A minibinder against a cyanobacterial VapC family toxin

The starting design was an 85-residue minibinder that rested two helices and a long loop against its target, a VapC family toxin of a type II toxin-antitoxin system from Cyanophyceae. All structures were modeled rather than measured, and every binding effect is a prediction drawn from them.

Target sequence: MTLRILDTDHISLILRGHAQVIRQLQSFNSQEWAVTIISIQEIFNGWIVSLNDPKYQDRQVELYTRLWHSNQFFQKAQVLNFDTSAQDRYDQTRLLYPDLKKPRLEKDVKIAAIAQANQAIVVTRNQRDFTLVPGLQLEDWSLPTSP

Starting binder sequence: SLTPEDEAEVDRMLARFLRVYAREEARAARREGEEPRDEDAVAAALADLPFPFGPAPPAAPPDYLSPREYMRFLYMFLTGKDENQ

Predicted structure:
């Protein structure tokens, strides 16, 4: 059984109701896919930044409900941690490929490290950045699946 | 497939969710000086839109679930009834 790890962009598509991504998710058992703690960090930070932004002071119920909904989703998903094995792979990748030290790639390389530690496929729309990590298998569930 | 009792729970879940958003839209309209919209009318209008956690993508026809279809997915996901059964 090959594990699939959803990148943050796919989690966002699911939470917005994207039909094709949800159909793909439903074709797998809950044991066949996971998310990472990195994506929880990214999604929660997005809502927290919006909640603290003065221009959205009139949207508090909506923003907290979106944060609450994200939390409900993550409570039922398999969540992979950034552990010692992931840290070691993250450090090795950045040592061997210095271009991956760019700050904008930090979270992508962390997700890739978790995927490598679990021999998993990364499901993402951001193929350009993830292909920079050698040997990583990628899928994009937002693309048309077939004829 | 869900039982009739499960489908009724999906409908109740949807109704509760839409009323939260209808109240928020009515409150936002009052702050902008616009006439407040009837909460029930706003809830009815929202029933046909994608789940309110984000706008539809621009330009192309969206491939997004209806609010009820999304609530049904969410109900099955949260209760574990998508594991089949």
């Amino acid at each position: 059984m090959t594990l699939r790890i959803l990148d943050t962009d796919h989690i966002s598509l699911i939470l917005r109701g994207h039909a094709q991504v949800i159909r793909q998710l439903q074709s797998f058992n809950s044991q066949e896919w996971a998310v990472t703690i990195i994506s929880i960090q990214e999604i929660f930070n997005g809502w927290i930044v919006s909640l603290n932004d003065p221009k959205y002071q009139d949207r508090q119920v909506e923003l907290y409900t979106r944060l609450w909904h994200s939390n409900q989703f993550f409570q039922k998903a398999q969540v992979l941690n950034f552990d010692t094995s992931a840290q070691d792979r993250y450090d090795q990748t950045r040592l061997l490929y210095p271009d991956l030290k760019k700050p904008r790639l930090e979270k992508d390389v962390k997700i890739a490290a978790i995927a490598q530690a679990n021999q998993a496929i990364v499901v993402t729309r951001n193929q350009r950045d993830f292909t920079l990590v050698p040997g990583l298998q990628l899928e994009d569930w937002s693309l048309p699946t077939s004829p | 497939s869900l039982t009739p009792e499960d489908e009724a729970e999906v409908d109740r879940m949807l109704a509760r969710f839409l009323r939260v958003y209808a109240r928020e839209e009515a409150r936002a309209a009052r702050r902008e000086g616009e006439e407040p919209r009837d909460e029930d009318a706003v809830a009815a209008a929202l029933a046909d839109l994608p789940f309110p956690f984000g706008p539809a993508p621009p330009a192309a026809p969206p491939d997004y679930l209806s609010p009820r279809e999304y609530m049904r997915f969410l109900y099955m996901f949260l209760t574990g009834k998508d594991e089949n059964q």

On binder helix 1, F17, Y21 and E24 lay against target T65, E62 and V61, respectively. In the loop, binder D63 and L65 made backbone-to-backbone hydrogen bonds with target A19 and G17. Helix 3 presented Y70, F73, L74, F77 and L78 to a partly nonpolar surface that included target I22, W33, H69 and K76.

Trial 1 introduced G54->H/L65->Q/Y70->W, and predicted binding was greatly weakened relative to the starting design. Binder L65 had covered target A19 and I22, Y70 had hydrogen-bonded to target H69, and G54 had made little contact. A polar glutamine may suit the leucine's nonpolar site poorly, but the variant could not be placed reliably, so its contacts were unknown.

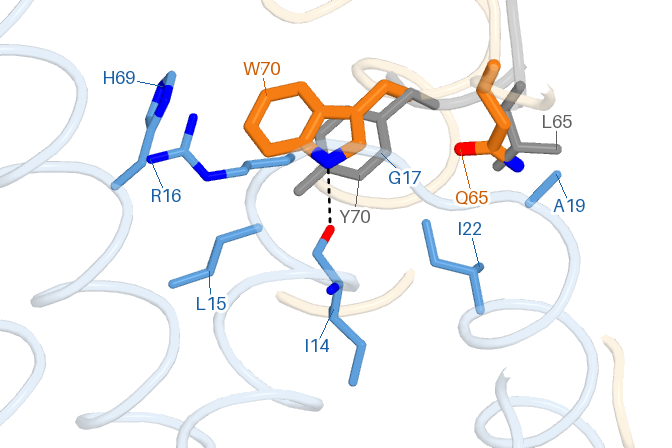
Binder Y70->W and L65->Q near target G17, A19, I22 and H69, with old side chains in gray, new ones in orange and target residues in blue. Each close-up shows one of several predicted models, with close polar atoms joined by dashes; only those that persist from model to model count as bonds in the text.

Trial 2 tested F51->E/P55->V/L65->Q; binding dropped sharply, according to the model. Again no dependable bound arrangement emerged. Binder F51 and P55 had only grazed the target around R16, which made the repeated loss of L65 a plausible cause, although removing a proline could also have loosened the loop.

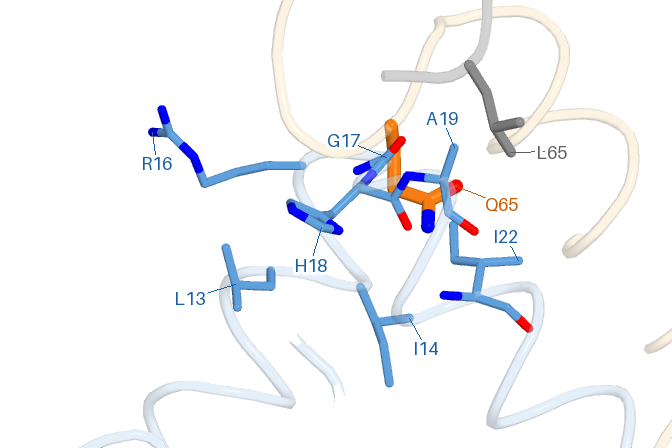
Binder L65->Q near target G17, A19 and I22, with the variant overlaid on the earlier design's pose.

In trial 3, the R27->W/R31->Y/Y70->W variant was expected to bind more weakly than the starting design. The new aromatics on helix 1 found no stable partners. Binder W70 hydrogen-bonded to the backbone of target I14 and lay against L15, G17 and H69, but lacked the tyrosine's contact with target I22 and its hydrogen bond to H69. The effect of the larger ring could not be separated from that of losing the arginines.

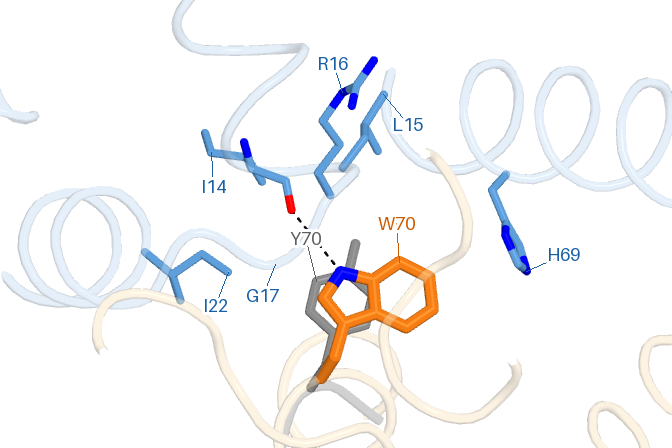
Binder Y70->W among target I14, L15, G17, I22 and H69.

Trial 4 made E24->S/A28->E/A56->D, and predicted binding improved over the starting design. Binder E24 had rested on target V61, whereas S24 contacted target R59 and hydrogen-bonded to E62. Where the alanines had made no lasting contact, binder E28 touched target D58 and formed a salt bridge with R59, and the backbone of binder D56 bonded to target R16. Binder V20 also gained contact with target V61 and E62, while binder Y70 lost its hydrogen bond to target H69. Moving negative charge away from target E62 and toward R59 may have helped, though no mutation was tested alone. All three were carried forward.

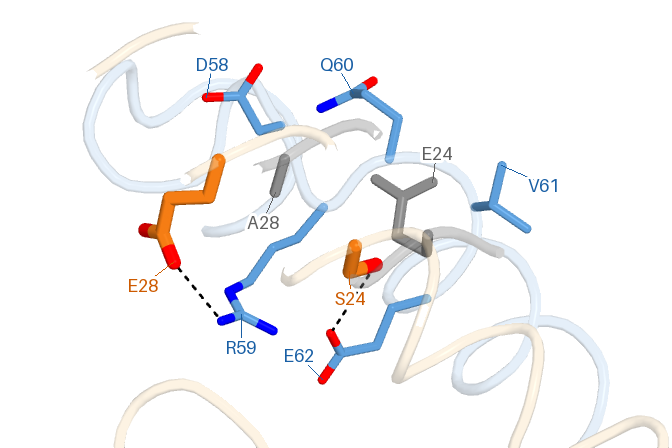
Binder E24->S and A28->E beside target D58, R59, V61 and E62.

Trial 5 tried R31->F/D63->T/Q85->T; modeled binding fell far below that of the best design so far. Binder R31 had lain against target Q57 and formed a salt bridge with D58, which the uncharged F31 scarcely reached. Binder T63 kept the backbone bond to target A19, and position 85 stayed unengaged. The lost charge pair was the clearest candidate, but an effect of threonine on the loop remained possible.

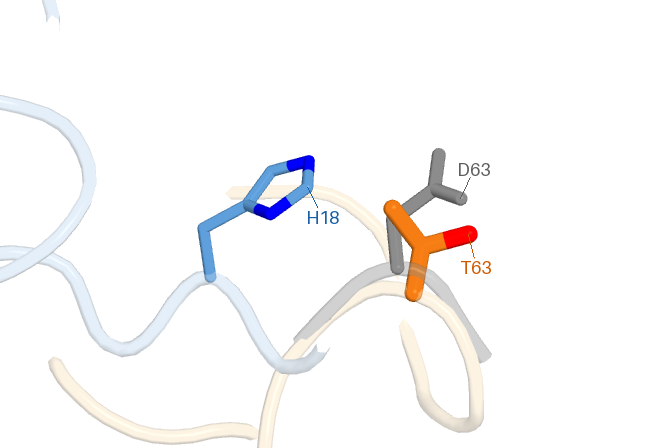
Binder D63->T beside target H18.

The F17->R/V20->A/L65->M variant of trial 6 was predicted to bind much more weakly than the best design so far. Binder R17 only brushed target T65 and H69, where the phenylalanine had packed, and A20 no longer reached target V61 and E62. Binder M65 preserved the leucine's contacts. The damage therefore seemed to center on helix 1, where Y21 and S24 also lost hydrogen bonds to target R66 and E62.

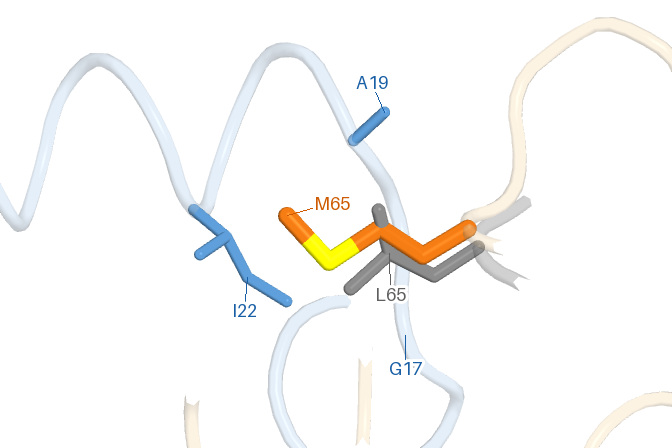
Binder L65->M with target G17, A19 and I22.

For V20->I/D40->E in trial 7, the prediction was improved binding relative to the best design so far. Binder I20 retained target V61 and E62 and extended to T65, while position 40 remained outside the interface. Binder E25 gained a salt bridge with target R59, although some packing disappeared, including that of binder F17 on target T65. Isoleucine's extra carbon plausibly filled the space between the helices better. Both mutations were kept.

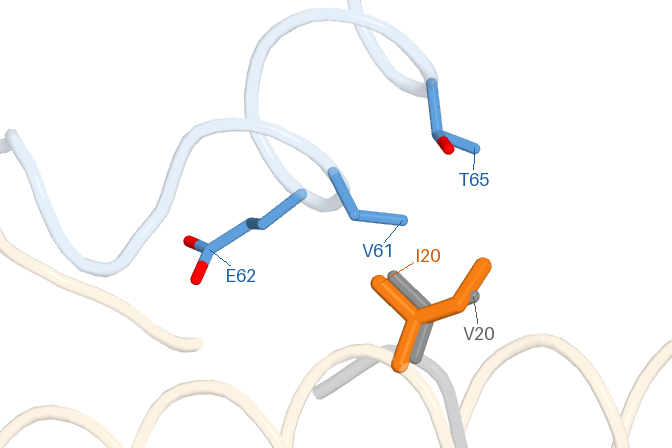
Binder V20->I facing target V61, E62 and T65.

Trial 8 tested S24->Q/F53->Y; binding declined in the model. Binder Q24 still hydrogen-bonded to target E62 and added a bond to its backbone, while Y53 had no persistent contact. However, binder E25 and E28 both lost their salt bridges to target R59. The longer glutamine may have disturbed this charged cluster at a cost that extra hydrogen bonding did not repay.

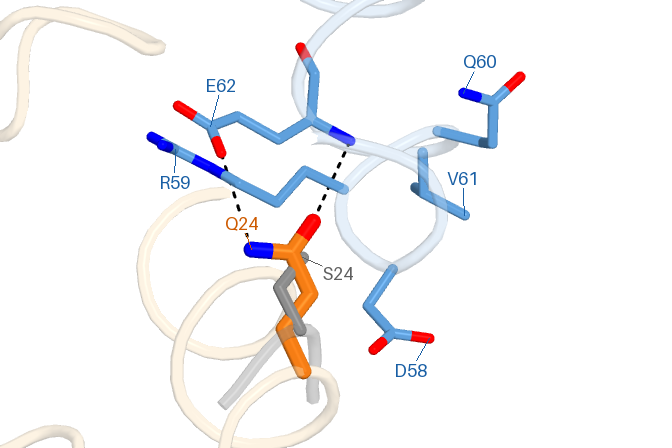
Binder S24->Q near target D58, R59, V61 and E62.

In trial 9, F17->M/D63->K/F77->L was expected to give far weaker binding than the best design so far. Binder F17 had contacted target H69, D63 had bonded to target A19, and F77 had nestled against target W33, F73 and K76. The variant's placement was too uncertain to show whether the missing rings or the reversed charge mattered more.

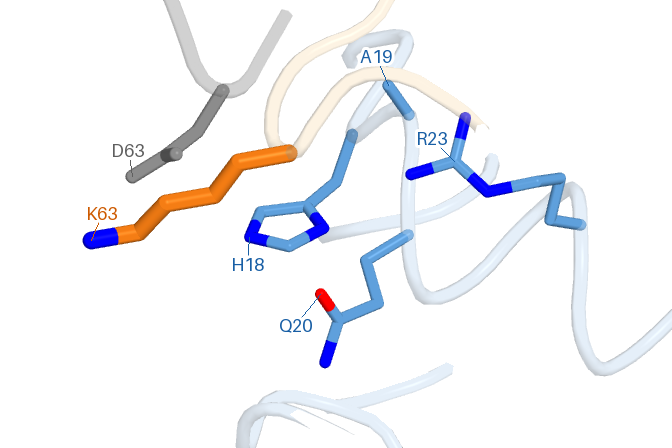
Binder D63->K near target H18, A19, Q20 and R23, with the variant superimposed on the earlier design's pose.

Trial 10 introduced R16->E/Y21->A/F77->L, and computed binding was greatly weakened. Binder A21 gave up the tyrosine's packing on target E62 and its hydrogen bond to R66. Binder L77 reached only target F73, losing W33 and K76, while binder position 16 had no stable contact in either form. Shrinking aromatic side chains on both contacting helices probably accounted for the decline.

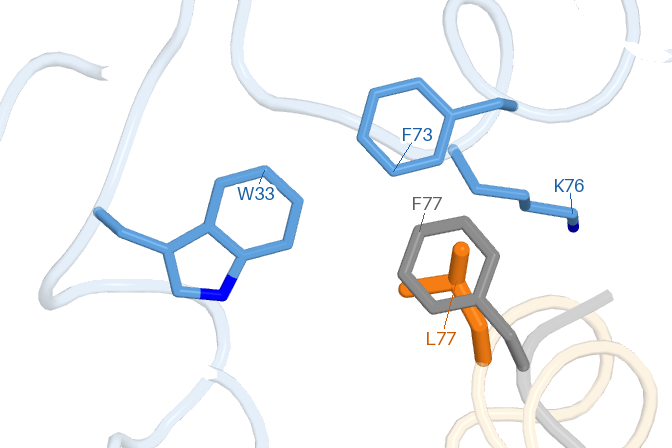
Binder F77->L against target W33, F73 and K76.

Trial 11 tried D48->E/D63->K; predicted binding dropped steeply. The model offered no trustworthy complex. Because the mutation at binder position 48 was conservative and outside the interface, suspicion fell on K63. The aspartate's bond to target A19 had used only backbone atoms, so its side chain may have mattered through charge or loop shape.

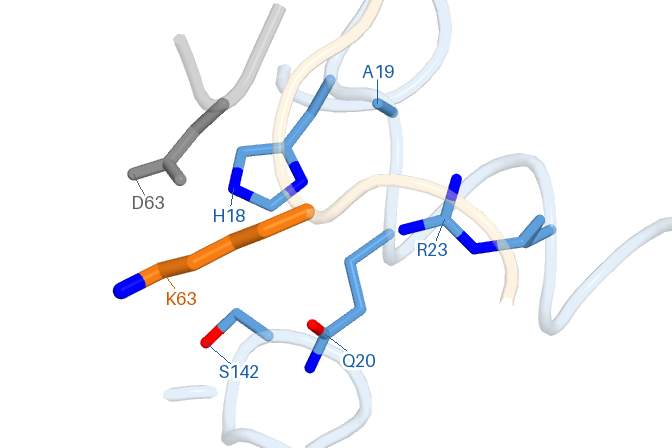
Binder D63->K near target H18, A19, Q20 and R23, with the variant placed on the earlier design's pose.

The D38->P/F77->L variant of trial 12 was expected to bind far less well than the best design so far. Binder L77 touched target F73 and K76 but again missed W33, and the salt bridge from binder E25 to target R59 was lost. Position 38 stayed clear of the target. This again suggested a need for the ring at binder position 77, although proline could have altered the fold.

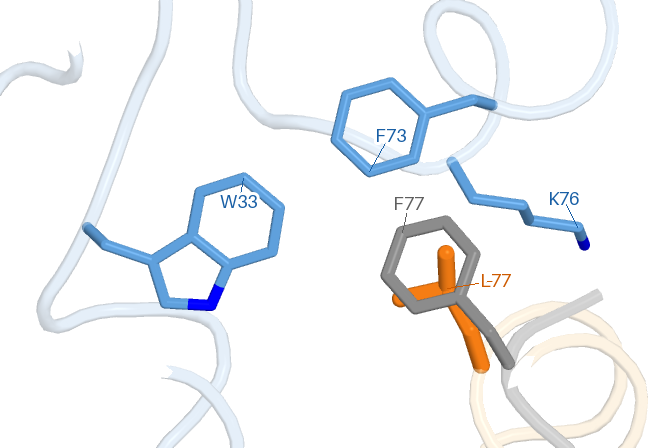
Binder F77->L beside target W33, F73 and K76.

With R27->K/L65->A in trial 13, predicted binding weakened relative to the best design so far. Binder K27 met target D58 as the arginine had. Binder A65 kept the backbone bond to target G17 but no longer covered A19 and I22, suggesting that the leucine's nonpolar bulk contributed beyond the backbone pairing.

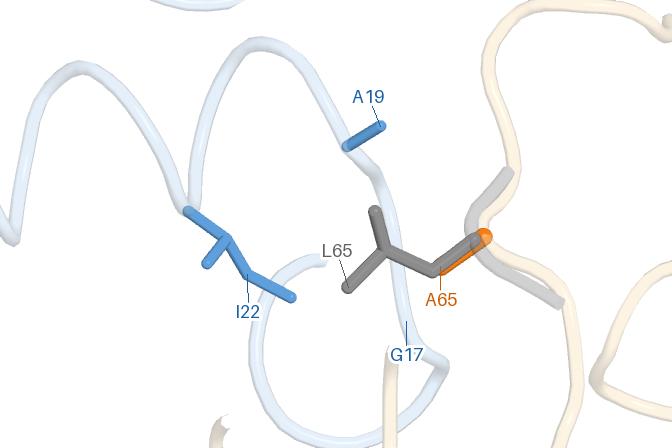
Binder L65->A facing target G17, A19 and I22.

Trial 14 tested D63->K/D82->L/E83->P; binding fell sharply, according to the model. Binder K63 retained the backbone bond to target A19 and added contact with H18, L82 reached target Q26, and P83 remained unengaged. Packing was lost elsewhere, on target R16, Q57 and R59. The local contacts did not explain so large a drop, but every variant carrying K63 had fared similarly.

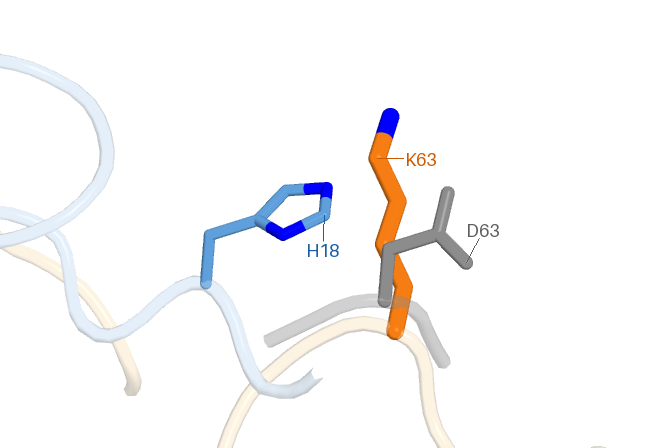
Binder D63->K next to target H18.

In trial 15, the F77->K/N84->V variant was predicted to bind more weakly than the best design so far. Binder K77 contacted target K76 but neither W33 nor F73, and V84 lost the asparagine's hydrogen bond to the backbone of target Q26. Binder E83 gained a bond to target S30. The penalty was smaller than in the L77 variants, but different accompanying mutations prevented a direct ranking of lysine against leucine.

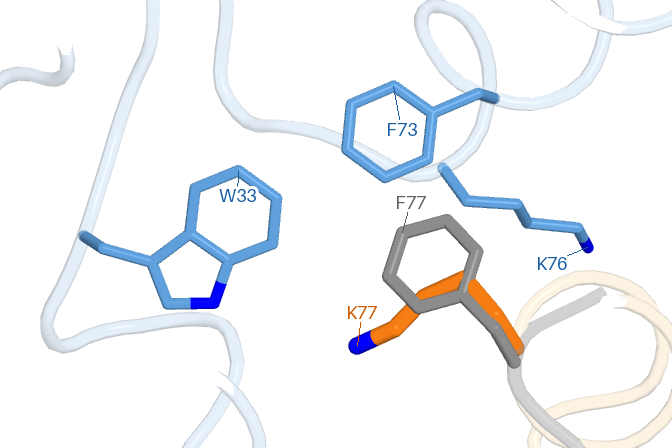
Binder F77->K with target W33, F73 and K76.

Trial 16 made G54->A/F73->I, and predicted binding was greatly weakened. Binder F73 had occupied a patch formed by target I14, I22, L25 and Q26, whereas G54 had been marginal to the interface. Isoleucine may have filled that patch poorly, or alanine may have restricted the loop; without a reliable complex, the cause stayed unresolved.

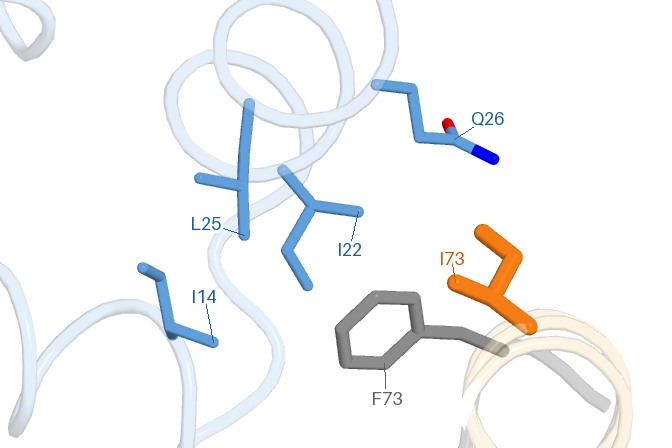
Binder F73->I among target I14, I22, L25 and Q26.

The best design overall came from trial 7 and carried V20->I/E24->S/A28->E/D40->E/A56->D. Its predicted binding was far better than that of the starting design, and its interface was modeled with confidence.

Final binder sequence: SLTPEDEAEVDRMLARFLRIYARSEAREARREGEEPRDEEAVAAALADLPFPFGPDPPAAPPDYLSPREYMRFLYMFLTGKDENQ

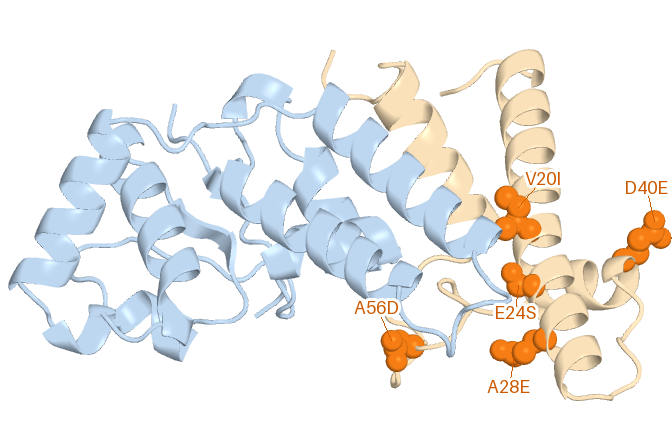
The final complex, with the target in pale blue, the binder in pale orange and side chains that differ from the start as orange spheres.

Against this target, the predictions favored a binder whose helix 1 combines nonpolar packing with matched charges. That meant aromatic F17 and Y21 and aliphatic I20 along the target helix spanning V61 to H69, a small polar S24 beside target E62, acidic E25 and E28 for target R59, and basic R31 for target D58. In the binder loop, they favored D63 and a sizable nonpolar residue at 65, with the backbone paired to target A19 and G17. On helix 3, they favored keeping Y70 near target L15 and G17, F73 over target I14, I22 and L25, and F77 against target W33 and F73. Changes to avoid in the binder included lysine at 63, a polar or very small residue at 65, glutamine at 24, and replacement of the interface aromatics or G54. Because mutations always came in groups, each of these preferences remains an inference.